# Designing a nanobody against a HicB-like antitoxin

The target is a protein from Hyphomicrobiaceae annotated as containing a HicB-like antitoxin domain; the sequence used here may cover only one domain.

Target sequence: MGTMKYVGLLDGSGDVWGVMIPDAPGVHGGGATPEEAIADATSALSEVAAMMAAEGSPIANPRPLPIVLADQSVIDHVAFCGATTVMIPLLSDA

The binder is a 124-residue nanobody, numbered sequentially along its chain rather than by an antibody scheme.

Starting design: QVQLVESGGGLVQAGGSLRLSCAASGRTSNIVFVGWFRQAPGKEREFVAAIDLSDGSTYYADSVKGRFTISRDNAKNTVYLQMNSLKPEDTAVYYCAATAIIEEYSDDWFRQYWGQGTQVTVSS

Modelled complex:
């Protein structure tokens, strides 16, 4: 099955990195490396999606990359932080 | 690693047409999306149109649907925005943006590049 992927905005330097996901507000990741921050955001997205599904309000589907990058808040975040765009998979595990 | 140069802007009367070009150079094989954005004085930058270079899918803001067409010449590193039935409200600086895969990482990592913009002025 295909895995849904959400746009993530990665920013940081040195040993302080963070990821936010515009289409999943409140989901964030952090870590000492870009890879750790991405992994943390991936885990957080999975947990929030599972929690929302259990409450009867499944997480919204991701928007296409060009549409997300068109949001003014995303443009501003990229401009202020020098963010790199990464795709964050919604993992469906048990 | 990618440079974008917009051209084709200018002064045009309402109801007229213009075609904008966005020429890409550098590491262009990694570009997966190209889009057009615009910013009028005192307003926030807004989305106009985008094309997914992998499958040709196109996306438009509601305000330009039916009037603007985004396209690409597959033999060239150039994306076009055909703007018809122009209105004074279309007056803005138009920016080209490209989203490219960062080769040092997986195919899930992208960087956005912006051109310097081209002025479009639509007079009544």
């Amino acid at each position: 099955m295909g895995t849904m992927k959400y746009v993530g905005l990665l920013d940081g330097s040195g040993d302080v990195w963070g990821v936010m996901i515009p289409d999943a507000p409140g989901v964030h990741g952090g870590g000492a490396t870009p890879e750790e921050a991405i992994a943390d955001a991936t885990s957080a997205l999975s947990e929030v999606a599972a929690m929302m599904a259990a409450e009867g309000s499944p997480i919204a589907n991701p928007r296409p990359l060009p549409i997300v990058l068109a949001d003014q808040s995303v443009i501003d975040h990229v401009a202020f932080c020098g963010a790199t765009t990464v795709m964050i998979p919604l993992l469906s595990d048990a | 690693q990618v440079q974008l140069v917009e051209s084709g802007g200018g002064l045009v009367q309402a109801g007229g047409s213009l075609r904008l070009s966005c020429a890409a150079s550098g590491r262009t094989s990694n570009i997966v999306f190209v889009g057009w954005f615009r910013q009028a004085p005192g307003k926030e930058r807004e989305f106009v149109a985008a094309i997914d270079l992998s499958d040709g899918s196109t996306y438009y803001a509601d305000s330009v649907k039916g009037r603007f067409t985004i396209s690409r010449d597959n033999a060239k590193n150039t994306v076009y925005l055909q703007m018809n039935s122009l209105k004074p409200e279309d007056t803005a600086v138009y920016y080209c943006a490209a989203t490219a895969i960062i080769e040092e990482y997986s195919d899930d990592w992208f960087r956005q590049y912006w051109g310097q913009g081209t002025q479009v002025t639509v007079s009544s």

The site on the target is largely nonpolar. It includes Pro64, helical residues from Leu65 to Val78, Ile38 on another helix, and the strand residues Lys5, Leu10 and Thr84 to Met87. The binder's CDR3 pairs with that last stretch, while CDR1, CDR2 and the framework meet the helical surface.

All structures and binding effects described here are calculated, and only experiments could confirm them. Each round mutates the template, meaning the best design up to that point, and is judged against it.

## Round 1: Asp108Val

Binder Asp108, in CDR3, forms a salt bridge with target Lys5, rests against Met87 and shares a backbone hydrogen bond with it. With valine here, computed binding goes down.

The model cannot place this variant reliably. Valine has no charge to offer the lysine, which may explain the loss. The starting design remains the template.

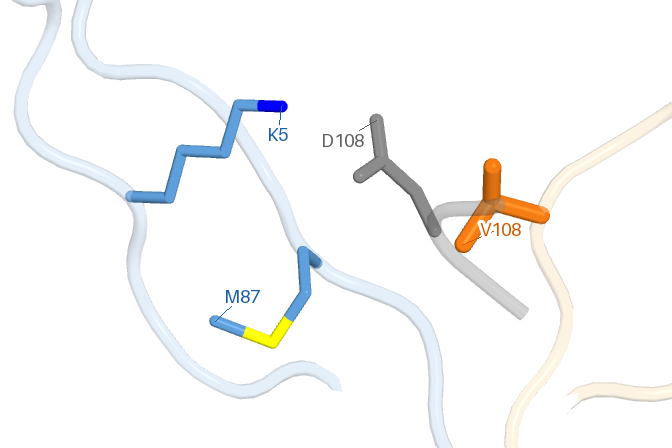
Asp108Val, overlaid on the earlier design's pose beside target Lys5 and Met87, with the old side chain gray, the new one orange and target residues blue. Each close-up shows one of several predicted models, with close polar atoms joined by dashes; only those that persist from model to model count as bonds in the text.

## Round 2: Phe110Gly

Binder Phe110, also in CDR3, lies against target Leu65, Thr85 and Met87, and its backbone hydrogen-bonds to that of Thr85. The glycine variant is predicted to bind worse.

No dependable arrangement of the complex emerges. Removing the ring probably leaves nonpolar surface uncovered, and the mutation is dropped.

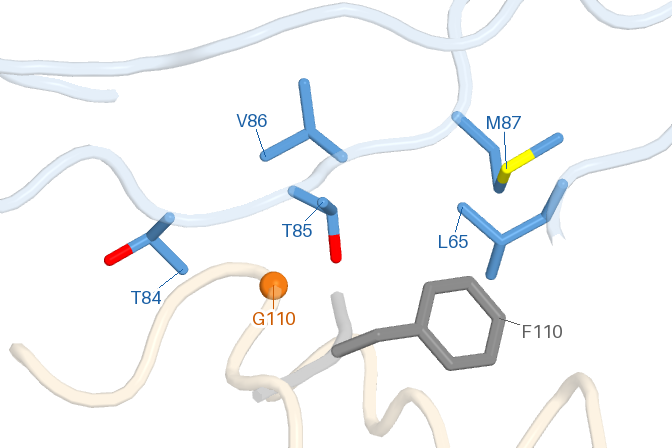
Phe110Gly with target Leu65 and Thr84 to Met87.

## Round 3: Tyr59Phe and Asp108Tyr

Binder Tyr59, in CDR2, leans on target Pro66 and Ile67, while Asp108 pairs with Lys5. Together, the two mutations are disfavored by the calculation.

The binding geometry becomes uncertain. Losing the salt bridge could be enough, but the effect of removing the Tyr59 hydroxyl cannot be separated from it. Neither change is kept.

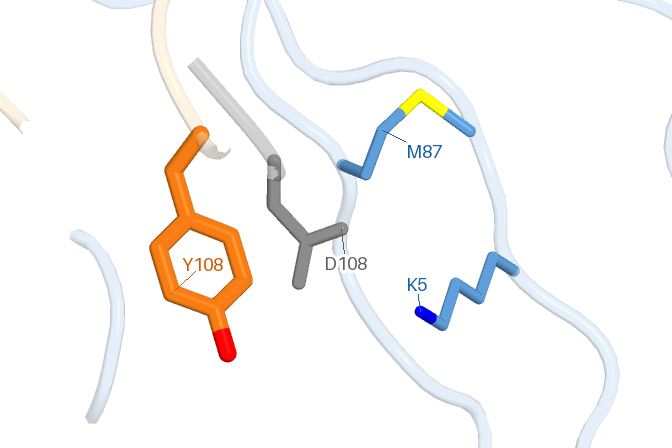
Asp108Tyr with target Lys5 and Met87.

## Round 4: Gln112Leu

Binder Gln112, in CDR3, only grazes target Leu69. When it becomes leucine, the predicted effect is negative.

The model finds no convincing placement, and so faint an original contact does not explain why. The template keeps glutamine.

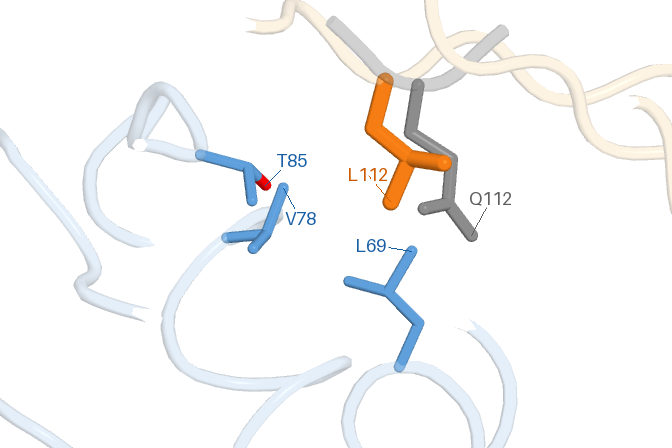
Gln112Leu near target Leu69, Val78 and Thr85.

## Round 5: Tyr59Met

Methionine replaces the binder ring that covers target Pro66 and Ile67. Computed binding stays about the same.

Met59 touches Pro64 and Pro66, while the binder's framework residues Phe37 and Phe47 lose contact with target Ile75 and Ala70, respectively. A flexible nonpolar chain seems an adequate substitute in this design, but without a gain the template is unchanged.

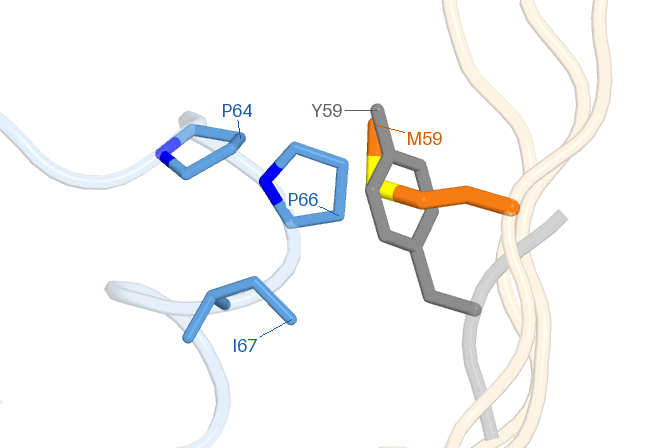
Tyr59Met with target Pro64, Pro66 and Ile67.

## Round 6: Tyr59His

The same tyrosine, lying on target Pro66 and Ile67, becomes histidine. This variant is less likely to bind, by the model.

Its position on the target is unresolved. A smaller, more polar ring is plausibly a poor partner for proline and isoleucine, and tyrosine stays.

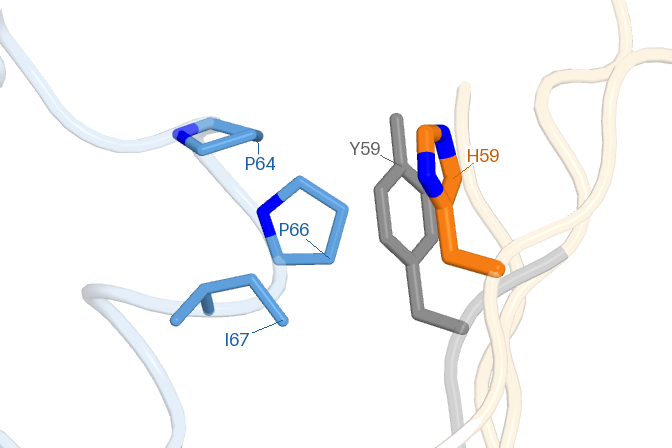
Tyr59His with target Pro64, Pro66 and Ile67.

## Round 7: Tyr59Leu

Leucine now takes the place of Tyr59 over target Pro66 and Ile67. The calculation shows no clear preference.

Leu59 contacts Pro64 and Ile67. As with methionine, nonpolar bulk appears sufficient in this template, which is retained.

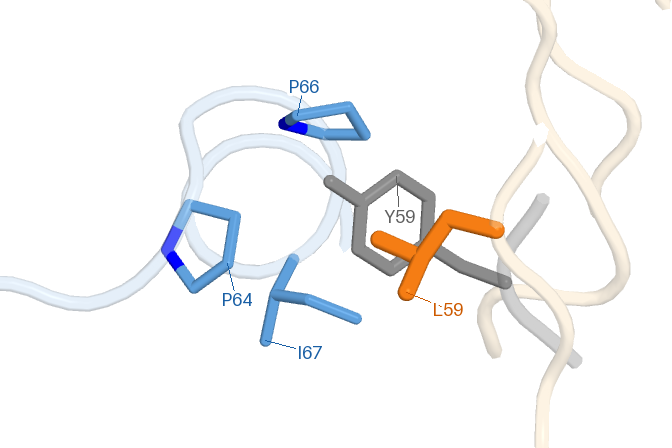
Tyr59Leu with target Pro64, Pro66 and Ile67.

## Round 8: Ser106Gly

Binder Ser106 sits in CDR3 without a lasting contact to the target. On changing it to glycine, computed binding goes up.

Gly106 makes no steady contact either, so the interface offers no direct explanation. Glycine permits backbone angles that other residues resist and may help the loop present residues 108 to 110. This variant becomes the template.

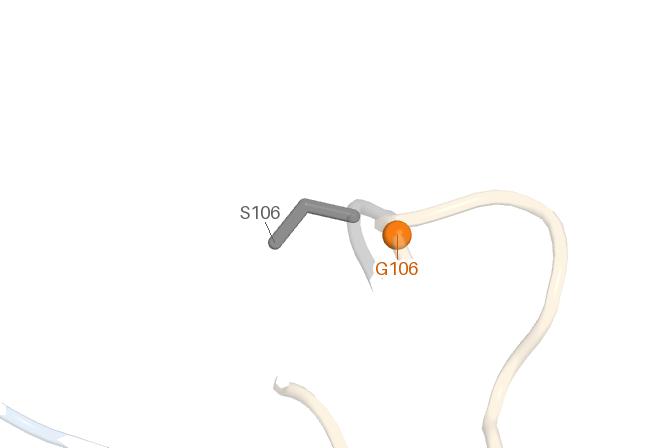
Ser106Gly, with no target residue close enough to be drawn.

## Round 9: Asn30Leu and Phe33Leu

Both mutations fall in the binder's CDR1. Asn30 has no stable contact, whereas Phe33 presses against target Leu65 and Pro66. The pair is favored by the calculation.

Leu30 makes no steady contact, and Leu33 retains only Pro66. Binder Phe37 loses target Ala70, and binder Glu44 approaches the like-charged target Asp76. These changes do not account for the gain, and neither mutation can be credited alone. Both are carried forward.

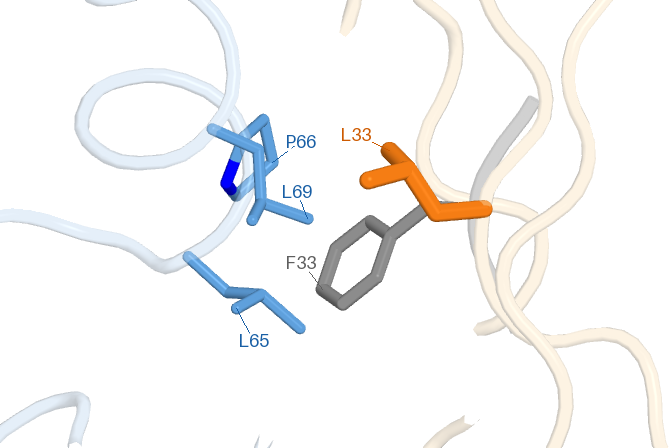
Phe33Leu with target Leu65, Pro66 and Leu69.

## Round 10: Gln112Ile

In this template, binder Gln112 brushes target Leu69 and Val78. With isoleucine, the design is predicted to bind far worse.

The model settles on no trustworthy complex. Since leucine was also disfavored, the position may need glutamine's polarity or unbranched shape, though the contacts do not show which. Glutamine is retained.

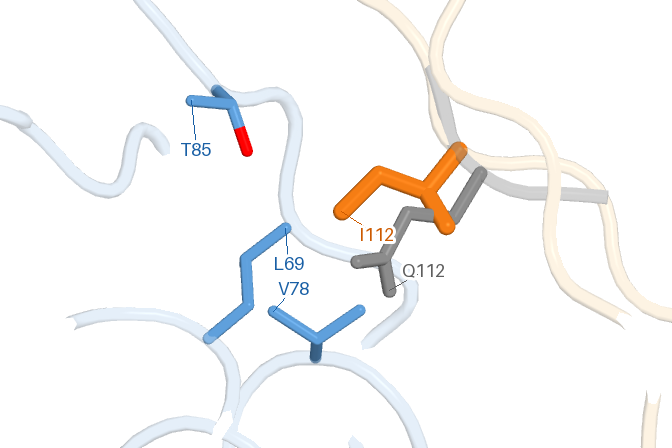
Gln112Ile near target Leu69, Val78 and Thr85.

## Round 11: Asp108Ser

Binder Asp108 lies against target Lys5 and Met87, with its salt bridge and backbone hydrogen bond in place. Serine makes computed binding fall steeply.

Ser108 preserves the interactions with Met87 but loses Lys5 altogether. This suggests that backbone pairing cannot make up for the missing charge pair, and the mutation is discarded.

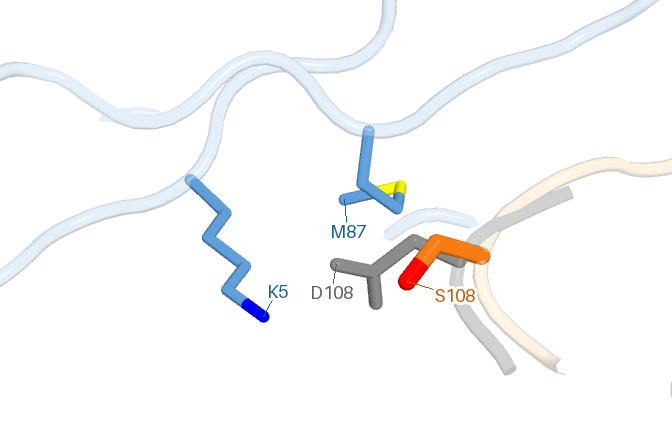
Asp108Ser with target Lys5 and Met87.

## Round 12: Leu33Ser

Binder Leu33, which touches target Pro66, is shortened to serine. The result is more likely to bind, by the model.

Ser33 still meets Pro66. Binder Phe37 regains target Ala70 and binder Gln112 settles against Leu69, although binder Arg45 loses a backbone hydrogen bond to target Gln72. A small side chain may let the neighboring surfaces fit more closely. Ser33 enters the template.

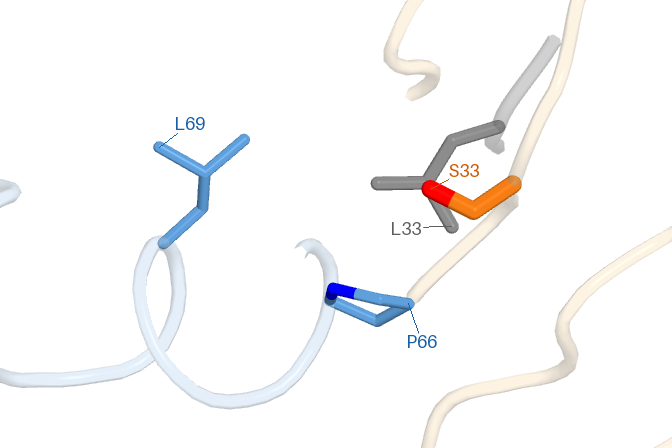
Leu33Ser with target Pro66 and Leu69.

## Round 13: Tyr59Asn

Binder Tyr59 now spans target Pro64, Pro66 and Ile67. For asparagine, the predicted effect is strongly negative.

No reliable binding mode is found. A short polar amide probably covers this nonpolar patch poorly, in keeping with the histidine result. The template stands.

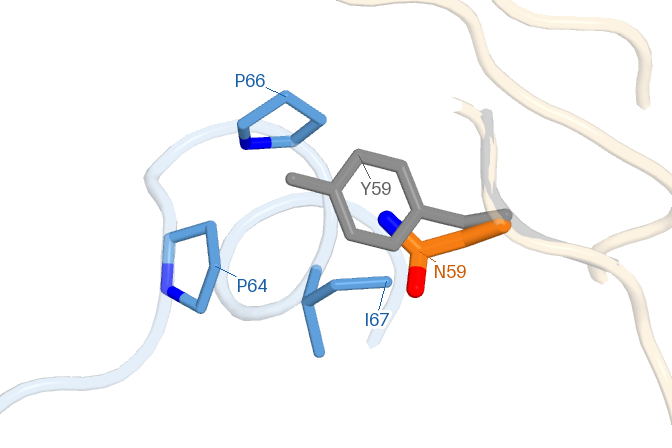
Tyr59Asn, overlaid on the earlier design's pose, with target Pro64, Pro66 and Ile67.

## Round 14: Ser33Tyr

Tyrosine replaces binder Ser33, whose contact is with target Pro66. The calculation strongly disfavors the change.

Tyr33 reaches Leu65 as well as Pro66, as the original phenylalanine did. More contact is not necessarily better: a large ring here may hinder the fit elsewhere. Serine stays.

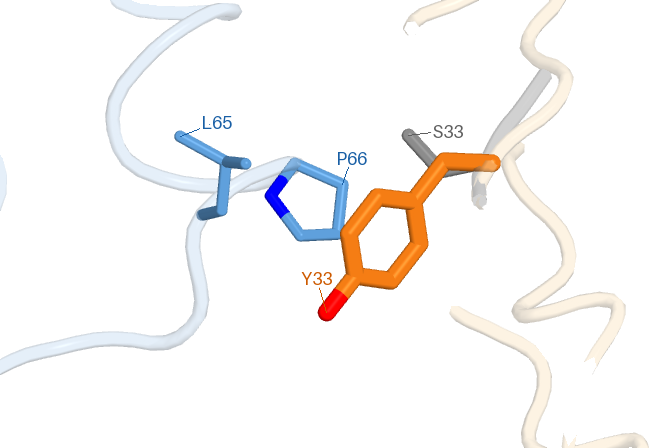
Ser33Tyr with target Leu65 and Pro66.

## Round 15: Phe110Val

Valine replaces the binder ring lying among target Leu65, Thr85 and Met87. Computed binding goes down sharply.

Val110 keeps its packing and backbone hydrogen bond with Thr85 but reaches neither Leu65 nor Met87. Binder Phe47 and Thr99 pick up target Ile67 and Leu65, respectively, while binder Phe37 loses Ile75. Taken with the glycine result, this suggests that the space needs a large side chain. Phenylalanine is kept.

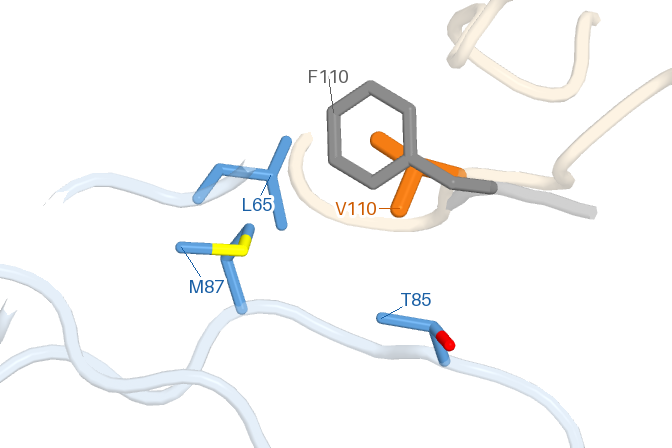
Phe110Val with target Leu65, Thr85 and Met87.

## Round 16: Ser54Arg

Binder Ser54, in CDR2, has no persistent contact with the target. The arginine variant is predicted to bind better.

Arg54 just reaches target Leu65 and forms no salt bridge. Its long side chain may add a little cover at the rim, but so light a touch leaves the gain largely unexplained. The mutation joins the template.

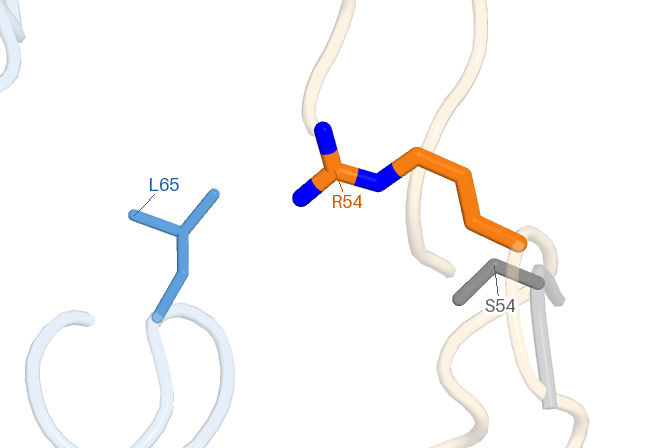
Ser54Arg near target Leu65.

## Round 17: Ser33Asp and Trp109Phe

Binder Ser33 touches target Pro66, and binder Trp109, in CDR3, nestles among target Leu10, Ile38, Thr84 and Val86. The predicted effect of the pair is negative.

Asp33 keeps Pro66, while Phe109 retains only Ile38 and Val86. Binder Asp108 also stops packing against Lys5. The smaller ring, the new charge beside a proline, or both could be responsible, and neither is adopted.

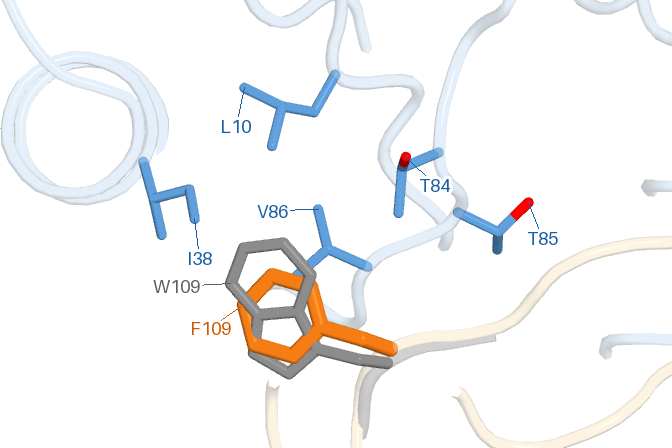
Trp109Phe with target Leu10, Ile38 and Thr84 to Val86.

## Round 18: Asp108Asn

Binder Asp108, the partner of target Lys5 and Met87, becomes its neutral amide counterpart. The variant is less likely to bind, by the model.

Asn108 holds on to Met87 and hydrogen-bonds to Lys5 in place of the salt bridge. Because the shape hardly changes, this is the clearest sign that the charge itself matters. Aspartate remains.

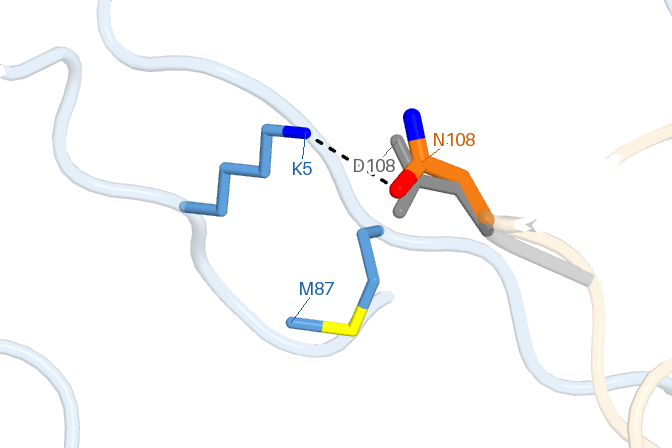
Asp108Asn with target Lys5 and Met87.

## Round 19: Tyr59Met

Methionine is tried in the current template, where binder Tyr59 covers target Pro64, Pro66 and Ile67. It is predicted to bind far worse.

Met59 touches the same residues, so the contacts do not explain the drop. The same mutation made little difference in round 5, which suggests that tolerance here depends on the rest of the binder. Tyrosine is kept.

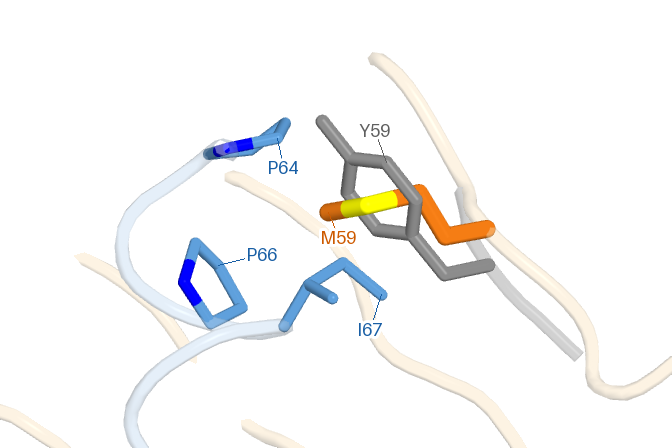
Tyr59Met with target Pro64, Pro66 and Ile67.

## The resulting design

The best design is the template from round 16, carrying Asn30Leu, Phe33Ser, Ser54Arg and Ser106Gly. It is predicted to bind far better than the starting design, and its interface is modelled with confidence.

Final sequence: QVQLVESGGGLVQAGGSLRLSCAASGRTSLIVSVGWFRQAPGKEREFVAAIDLRDGSTYYADSVKGRFTISRDNAKNTVYLQMNSLKPEDTAVYYCAATAIIEEYGDDWFRQYWGQGTQVTVSS

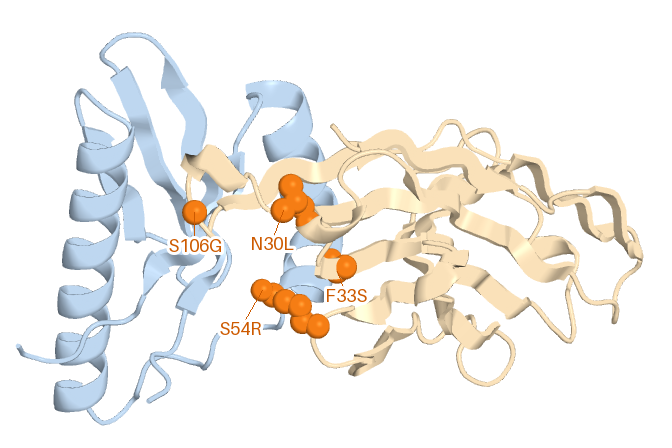
The whole final complex, with the target pale blue, the binder pale orange and the side chains that differ from the start as orange spheres.

## What this target wants from a binder

The predictions favor a CDR3 that pairs its backbone with target Thr85 and Met87. Binder position 108 is best as aspartate, opposite Lys5, and position 110 as a large nonpolar residue such as phenylalanine, against Leu65 and Met87. Trp109 covers target Leu10, Ile38, Thr84 and Val86, although it was never mutated alone.

On the helical surface, the model prefers tyrosine at binder position 59, over Pro64, Pro66 and Ile67, a small residue such as serine at 33, and glutamine at 112. Binder Phe37, Phe47 and Thr99 add contacts with target Ala70, Ile75 and Leu69 but were not varied. Gly106 and Arg54 are favored despite little or no contact, while Leu30 has no separately established benefit.

The calculations argue against neutralizing position 108, shrinking 110, putting a large ring at 33, or placing leucine or isoleucine at 112. At 59 they disfavor smaller polar residues, and even methionine is tolerated only in the starting design.